# Redesigning a minibinder for a TsaA-like domain-containing protein

The target was a TsaA-like domain-containing protein from Desulfobacterales.

Target sequence: MNDQESYDPKQFNWPAMNLVPVGIVNSPLKTPTMRANDENLENAHSMEDFKKKHQELENTLVEIQVFKPWEPLLKGIEAFSHILVLYWPHLIDPERRKLQQVHPMGRQEIPLQGIFATCSPARPNPILVSAVPLVGRKANTLIVKGFEAVDQSPVIDIKPYSAHYMQKEGLRFPEWMQKINQELGI

Starting binder sequence: NRDEIMAVFDRLTAAIKKKMNQAKDEEEKEEYNDLIFELYKLAREFLNGDDDDDDDEKAEEILKIMRELLDALENGDDGFSVDDLLEAIRRSR

Predicted structure:
Amino acid sequence: MNDQESYDPKQFNWPAMNLVPVGIVNSPLKTPTMRANDENLENAHSMEDFKKKHQELENTLVEIQVFKPWEPLLKGIEAFSHILVLYWPHLIDPERRKLQQVHPMGRQEIPLQGIFATCSPARPNPILVSAVPLVGRKANTLIVKGFEAVDQSPVIDIKPYSAHYMQKEGLRFPEWMQKINQELGI
Amino acid sequence: NRDEIMAVFDRLTAAIKKKMNQAKDEEEKEEYNDLIFELYKLAREFLNGDDDDDDDEKAEEILKIMRELLDALENGDDGFSVDDLLEAIRRSR
Repeated sequence: MNDQESYDPKQFNWPAMNLVPVGIVNSPLKTPTMRANDENLENAHSMEDFKKKHQELENTLVEIQVFKPWEPLLKGIEAFSHILVLYWPHLIDPERRKLQQVHPMGRQEIPLQGIFATCSPARPNPILVSAVPLVGRKANTLIVKGFEAVDQSPVIDIKPYSAHYMQKEGLRFPEWMQKINQELGI
Repeated sequence: NRDEIMAVFDRLTAAIKKKMNQAKDEEEKEEYNDLIFELYKLAREFLNGDDDDDDDEKAEEILKIMRELLDALENGDDGFSVDDLLEAIRRSR
């Protein structure tokens, strides 16, 4: 049965899937660096401006405050050089979660991509992920470097960044992503 | 400028973490961890501030302090304790 009308997620009877934030971001970054709209991503600044902001981000120190009930879950985290932070882009209009396709970076010359083929925050469940260097931990405070989440962003989860996330021989990326990375100097 | 401060900060934190890994007990590890946090507070005051003429002079002062700390950690550990290094950071603030 492949009719779209017959495939209702509610029929699967999963247990409740509740999320609660485990922490909050304290950052000098007050506004998102990228915007999404209903028709396409629009870059209000030039690609040169975006590149400059990316480089400034690399030199930003950011605090993550883990809420007290979850502080014990941080035991051992400081042995890792990098962590994955899952966070919620709380300043993005929830109506933008209806977007199905975008031109990456708002560039009309790049063909439309489905949201799952991008890292756009304008997605059905806006759980964003960033791998960042861990500078240190003291009690419920983590210091990280180069974290793009804006100030006051809810933190959903924290994981160690292990070598199998960093692999790999055999990686391939679409040509449009390779070009964007070259323009950014990545 | 900010790039220089971050580069020295990275070298400092790496040097401190190396000392933490060689620490004799948990008390000594905690002293080095306190040093990392005081260093972060110092760097944060500059990195999160707005650019102006006073920021350039403050940046050079911060760099001087951080380079002296790095030299002390790498070359002079027999003559100074972690508490002395913490006090030097606190006086600079």

All structures and binding outcomes here were computed, not measured.

## Step 1

Replacing binder lysine 17 with valine, phenylalanine 37 with methionine, arginine 44 with asparagine and asparagine 48 with leucine gave a variant predicted to associate far less readily than the starting design, which remained the running best.

Lys17 had hydrogen-bonded to the target backbone at Leu134 and Val135, while Phe37 lay against target Gly136, Arg137, Lys138 and Ile143. Arg44 had formed a salt bridge with target Glu63, and Asn48 had touched target Pro28. The variant could not be placed reliably, leaving the cause unclear.

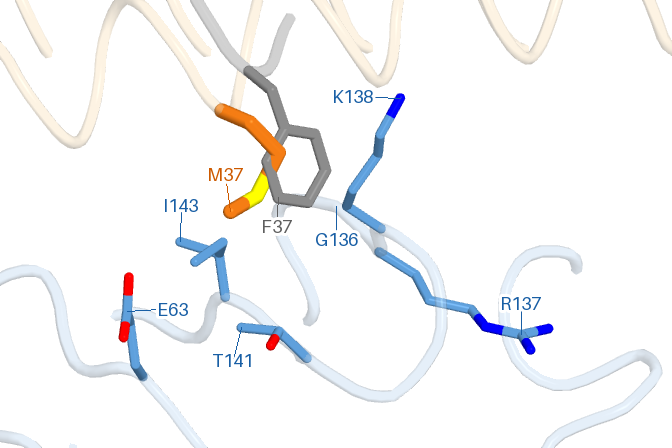
Phenylalanine 37 to methionine, with the old side chain gray, the new one orange and target residues, including Lys138 and Ile143, blue. The close-ups each come from a single predicted structure, whose polar contacts are dashed; some don't hold up in repeat predictions, and the text doesn't count them.

## Step 2

Aspartate 3 to glutamate, glutamate 30 to lysine and phenylalanine 37 to histidine made a predicted looser binder, and were dropped.

Glu3 only grazed target Asn59, to which Asp3 had hydrogen-bonded, and position 30 made no lasting contact either way. The smaller, more polar His37 retained only target Lys138. Binder Asn33 and Asp34 also lost their respective links to target Arg137 and Lys138, suggesting that this whole patch had loosened.

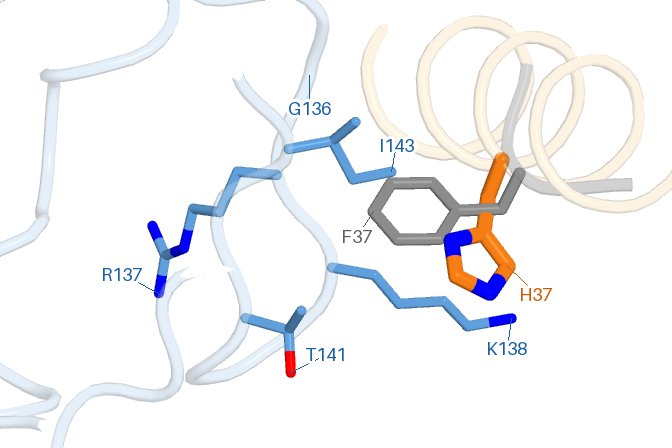
Phenylalanine 37 to histidine, beside target Gly136, Arg137, Lys138 and Ile143.

## Step 3

Methionine 20 to tryptophan, phenylalanine 37 to tyrosine and arginine 44 to lysine were expected to strengthen the complex, and entered the running best.

Met20 had made no stable contact, whereas the broad Trp20 ring rested on target Glu78 and Ala79. Binder Asn33 switched its hydrogen bond to target Glu78, and Lys17 gained packing against target Val135. These additions may have outweighed the losses: Tyr37 kept only target Lys138 and Ile143, Lys44 scarcely reached target Glu63, and Asp3 lost its hydrogen bond. No replacement was tested alone.

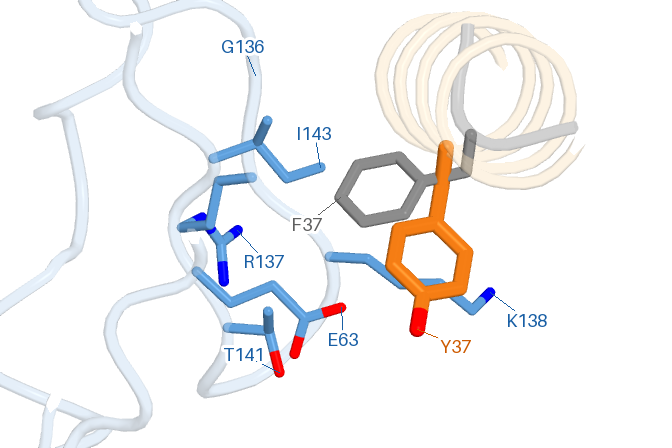
Phenylalanine 37 to tyrosine, beside target Glu63, Lys138 and Ile143.

## Step 4

Tyrosine 37 to aspartate probably cost affinity, according to the prediction, and was not kept.

Asp37 still touched target Lys138 but no longer covered Ile143. Binder Lys17 also traded its contacts with target Val135 for a hydrogen bond to the Phe80 backbone. A negative charge near a lysine apparently could not substitute for a ring covering nonpolar surface.

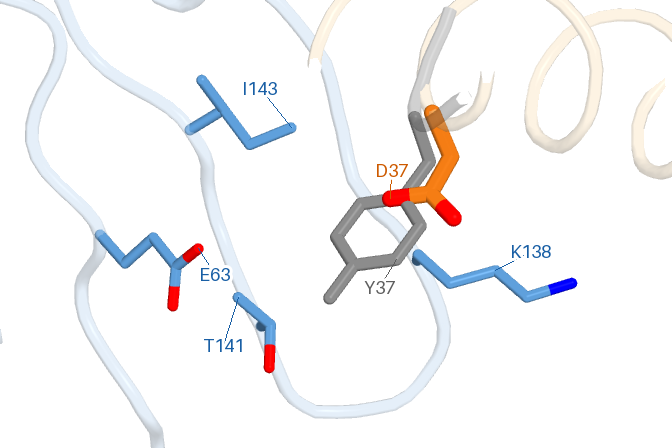
Tyrosine 37 to aspartate, beside target Lys138, Thr141 and Ile143.

## Step 5

The methionine 6 to histidine variant was predicted to associate about as readily as the running best, so methionine stayed.

Met6 had leaned on target Asn59 and Lys145, while His6 touched only Asn59. Methionine's packing against that lysine therefore seemed to contribute little.

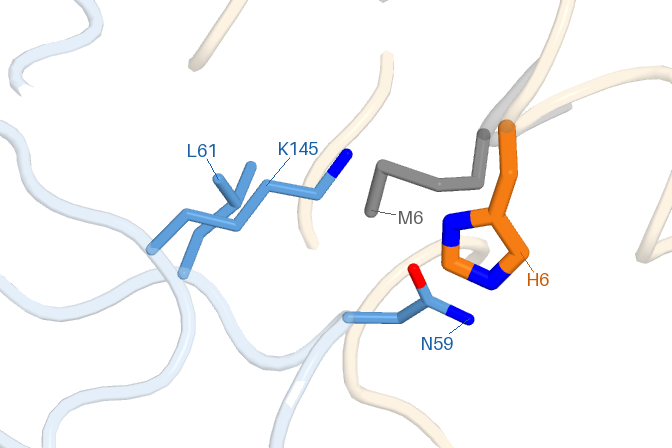
Methionine 6 to histidine, beside target Asn59, Leu61 and Lys145.

## Step 6

Methionine 6 to phenylalanine, lysine 17 to isoleucine and tryptophan 20 to lysine produced a far looser binder in the prediction, and were discarded.

Phe6 kept methionine's partners. Ile17, whose side chain cannot hydrogen-bond, lost the links to the target backbone and only brushed Val135. Lys20 exchanged tryptophan's packing for a salt bridge with target Glu78. The contacts pointed toward positions 17 and 20 without separating their effects.

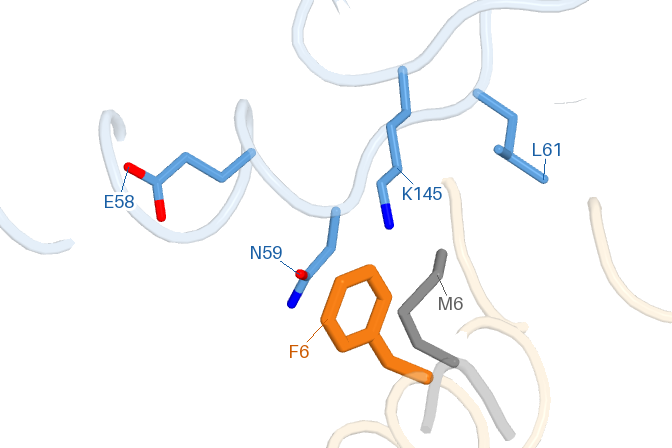
Methionine 6 to phenylalanine, beside target Glu58, Asn59, Leu61 and Lys145.

## Step 7

Methionine 6 to serine was expected to strengthen the complex, and was carried forward.

Ser6 stayed against target Asn59 and hydrogen-bonded to both it and Lys145, while binder Asp3 recovered its bond to Asn59. A small hydroxyl group apparently suited these polar partners better than a long nonpolar chain. Histidine, also polar, had made no such bonds, suggesting that geometry mattered too.

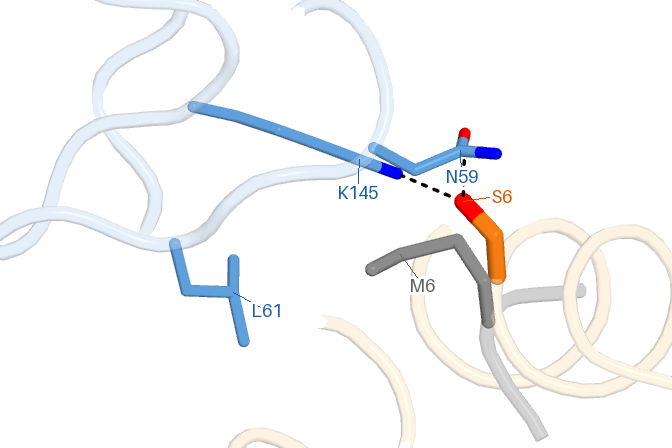
Methionine 6 to serine, beside target Asn59, Leu61 and Lys145.

## Step 8

Phenylalanine 9 to isoleucine, aspartate 10 to lysine and tyrosine 37 to glutamine brought a large loss in predicted affinity, and were set aside.

No dependable model of the complex emerged, so only the old contacts offered clues. Phe9 had covered target Leu61 and Val135, and Asp10 had paired with target Lys145. Removing two interface rings and putting a positive charge near that lysine could each have hurt.

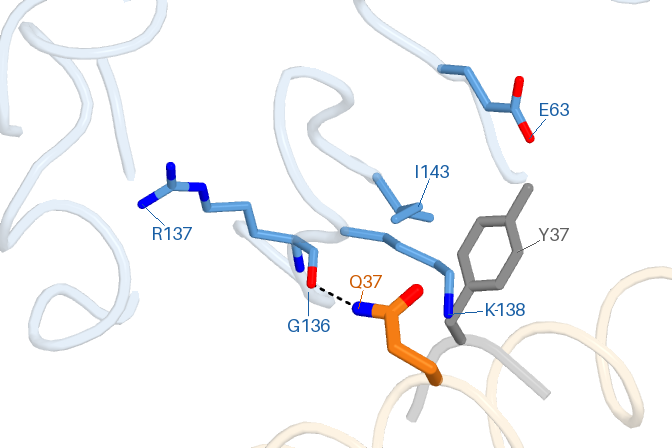
Tyrosine 37 to glutamine, beside target Glu63, Lys138 and Ile143.

## Step 9

The leucine 47 to proline variant was predicted to associate less readily, so the running best kept leucine.

Leu47 had rested on target Leu61, but Pro47 found no consistent partner. Binder Asp3 and Ser6 each lost a hydrogen bond and Asn48 left target Pro28, although Lys44 gained a salt bridge with target Glu63. Proline lacks the backbone hydrogen that a helix relies on and may have distorted the binder's second helix.

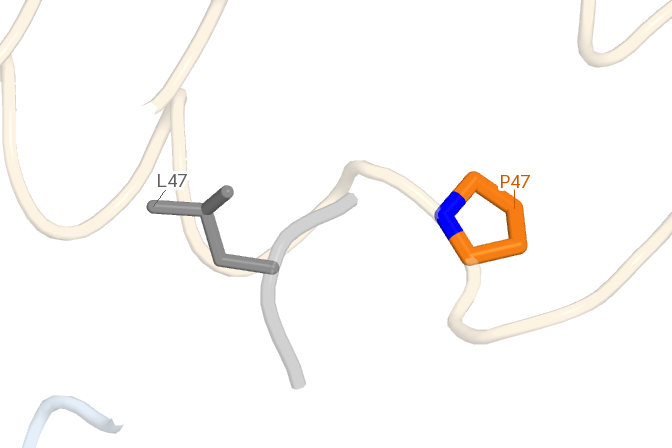
Leucine 47 to proline, with the old binder laid onto the new pose and no target residue near enough to draw.

## Step 10

Arginine 2 to lysine, lysine 17 to threonine and tyrosine 37 to phenylalanine yielded a binder modelled as far looser, and none was retained.

Position 2 only skimmed the target in either form. Phe37 kept tyrosine's partners and added target Thr141. The short Thr17 lost the bonds to target Leu134 and Val135 and hardly reached Glu78, making it the likeliest cause, though it was not isolated.

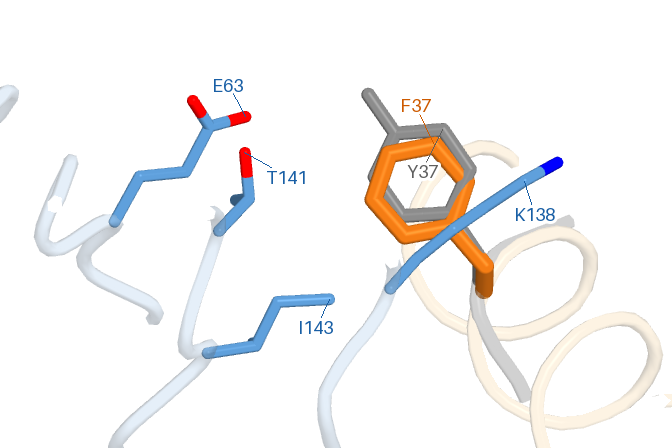
Tyrosine 37 to phenylalanine, beside target Lys138, Thr141 and Ile143.

## Step 11

Glutamine 22 to alanine was expected to leave the complex essentially unchanged, and was not adopted.

Neither side chain at this first-helix position engaged the target consistently, which fitted the result.

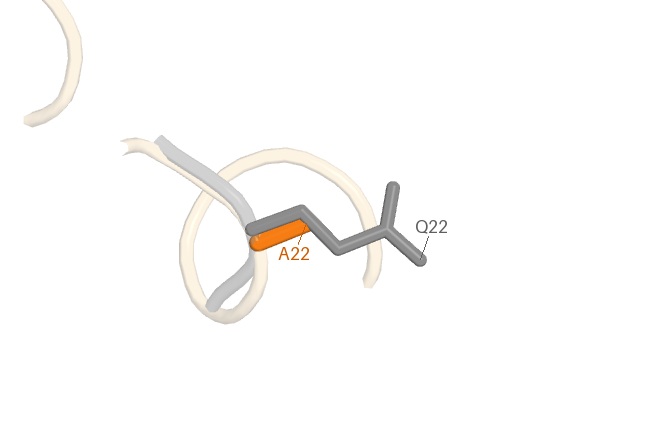
Glutamine 22 to alanine, with no target residue near enough to draw.

## Step 12

Aspartate 3 to threonine, serine 6 to glutamine and asparagine 48 to methionine amounted to a probable loss in computed affinity, and the running best stood.

Thr3 lost hold of target Asn59, and Gln6 touched it without making either of serine's hydrogen bonds. Met48 still lay against target Pro28 and Leu61 but lacked asparagine's bond to the Leu61 backbone. Binder Lys17 also lost its bond to target Val135. Packing alone seemed unable to replace these polar links.

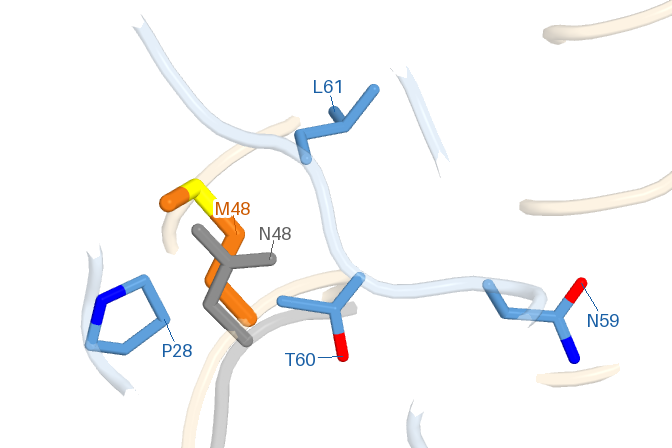
Asparagine 48 to methionine, beside target Pro28, Asn59, Thr60 and Leu61.

## Step 13

With arginine 2 to alanine, lysine 17 to methionine, aspartate 25 to serine and serine 92 to alanine, the binder was predicted to associate more readily, and became the running best.

Met17 gave up lysine's contacts with target Leu134 and Val135 to lie against Glu78, and binder Leu47 gained contact with target Asn59. Position 2 stayed marginal, while positions 25 and 92 had no stable target partners before or after. Lysine's hydrogen bonds thus appeared dispensable. Length may have mattered more, since the shorter, branched valine, isoleucine and threonine all belonged to poorer variants, but no single replacement could be credited.

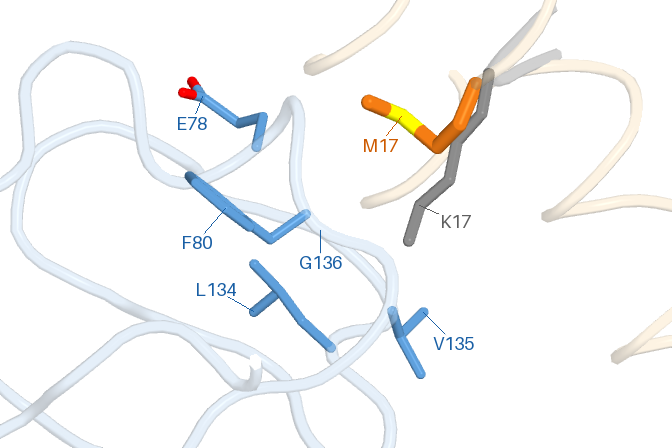
Lysine 17 to methionine, beside target Glu78, Phe80, Leu134 and Val135.

## Step 14

Alanine 2 to asparagine, serine 6 to glutamate, glutamate 30 to glutamine and tyrosine 37 to aspartate made a binder predicted to be far looser, and were rejected.

Its placement was too uncertain to reveal new contacts. Positions 2 and 30 had offered little contact, but Ser6 had bonded to target Asn59 and Lys145, and aspartate at position 37 had already been unfavorable alone. Those two replacements plausibly drove the decline.

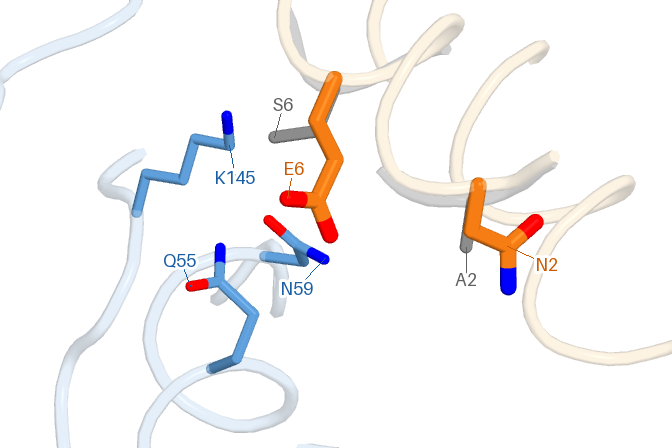
Serine 6 to glutamate and alanine 2 to asparagine, laid onto the earlier design's pose beside target Gln55, Asn59 and Lys145.

## Step 15

Aspartate 84 to alanine made no real difference to predicted affinity, so aspartate stayed.

This position sat in the binder's fourth helix, where neither residue maintained contact with the target.

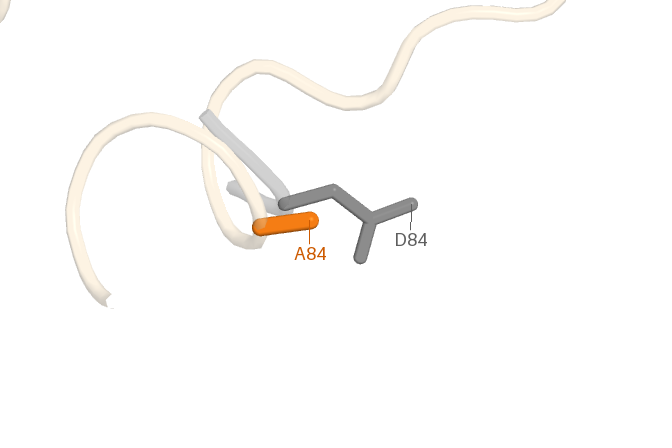
Aspartate 84 to alanine, with no target residue near enough to draw.

## What the predictions favored

The overall best design combined the replacements from steps 3, 7 and 13. It had a confidently modelled interface and was predicted to bind far better than the starting design.

Final binder sequence: NADEISAVFDRLTAAIMKKWNQAKSEEEKEEYNDLIYELYKLAKEFLNGDDDDDDDEKAEEILKIMRELLDALENGDDGFSVDDLLEAIRRAR

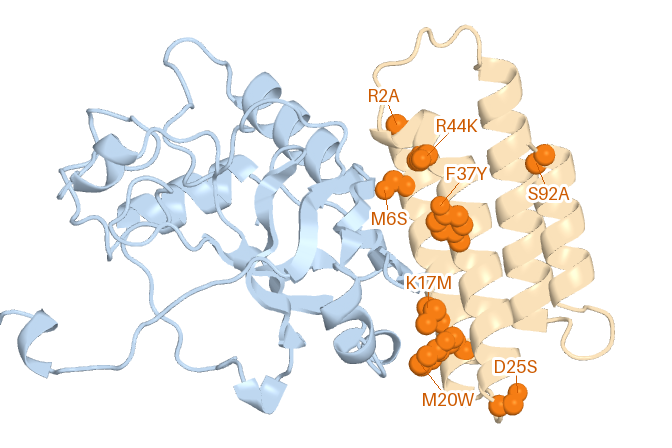
The final complex, with the target pale blue, the binder pale orange and side chains that differ from the start as orange spheres.

The binder's first two helices carried the interface. Phe9, Thr13, Ile36, Tyr37, Tyr40, Lys44 and Leu47 covered the target's nonpolar strand residues Leu61, Val135 and Ile143. The predictions favored a large aromatic ring at binder position 37, leucine at 47, and a small hydrogen-bonding serine at 6, facing target Asn59 and Lys145. They also favored a long, unbranched side chain at 17 and tryptophan at 20, near target Glu78, though only in combined replacements.

Polar pairs completed the interface: binder Asp3, Asp10, Asn33, Asp34, Tyr40 and Asn48 met target Asn59, Lys145, Glu78, Lys138, Glu63 and the Leu61 backbone, respectively.

The predictions disfavored aspartate at binder position 37 and proline at 47, along with combinations that put short, branched residues at 17, reversed the charge at 10 or removed several hydrogen bonds. Single alanine replacements away from the interface offered no predicted gain.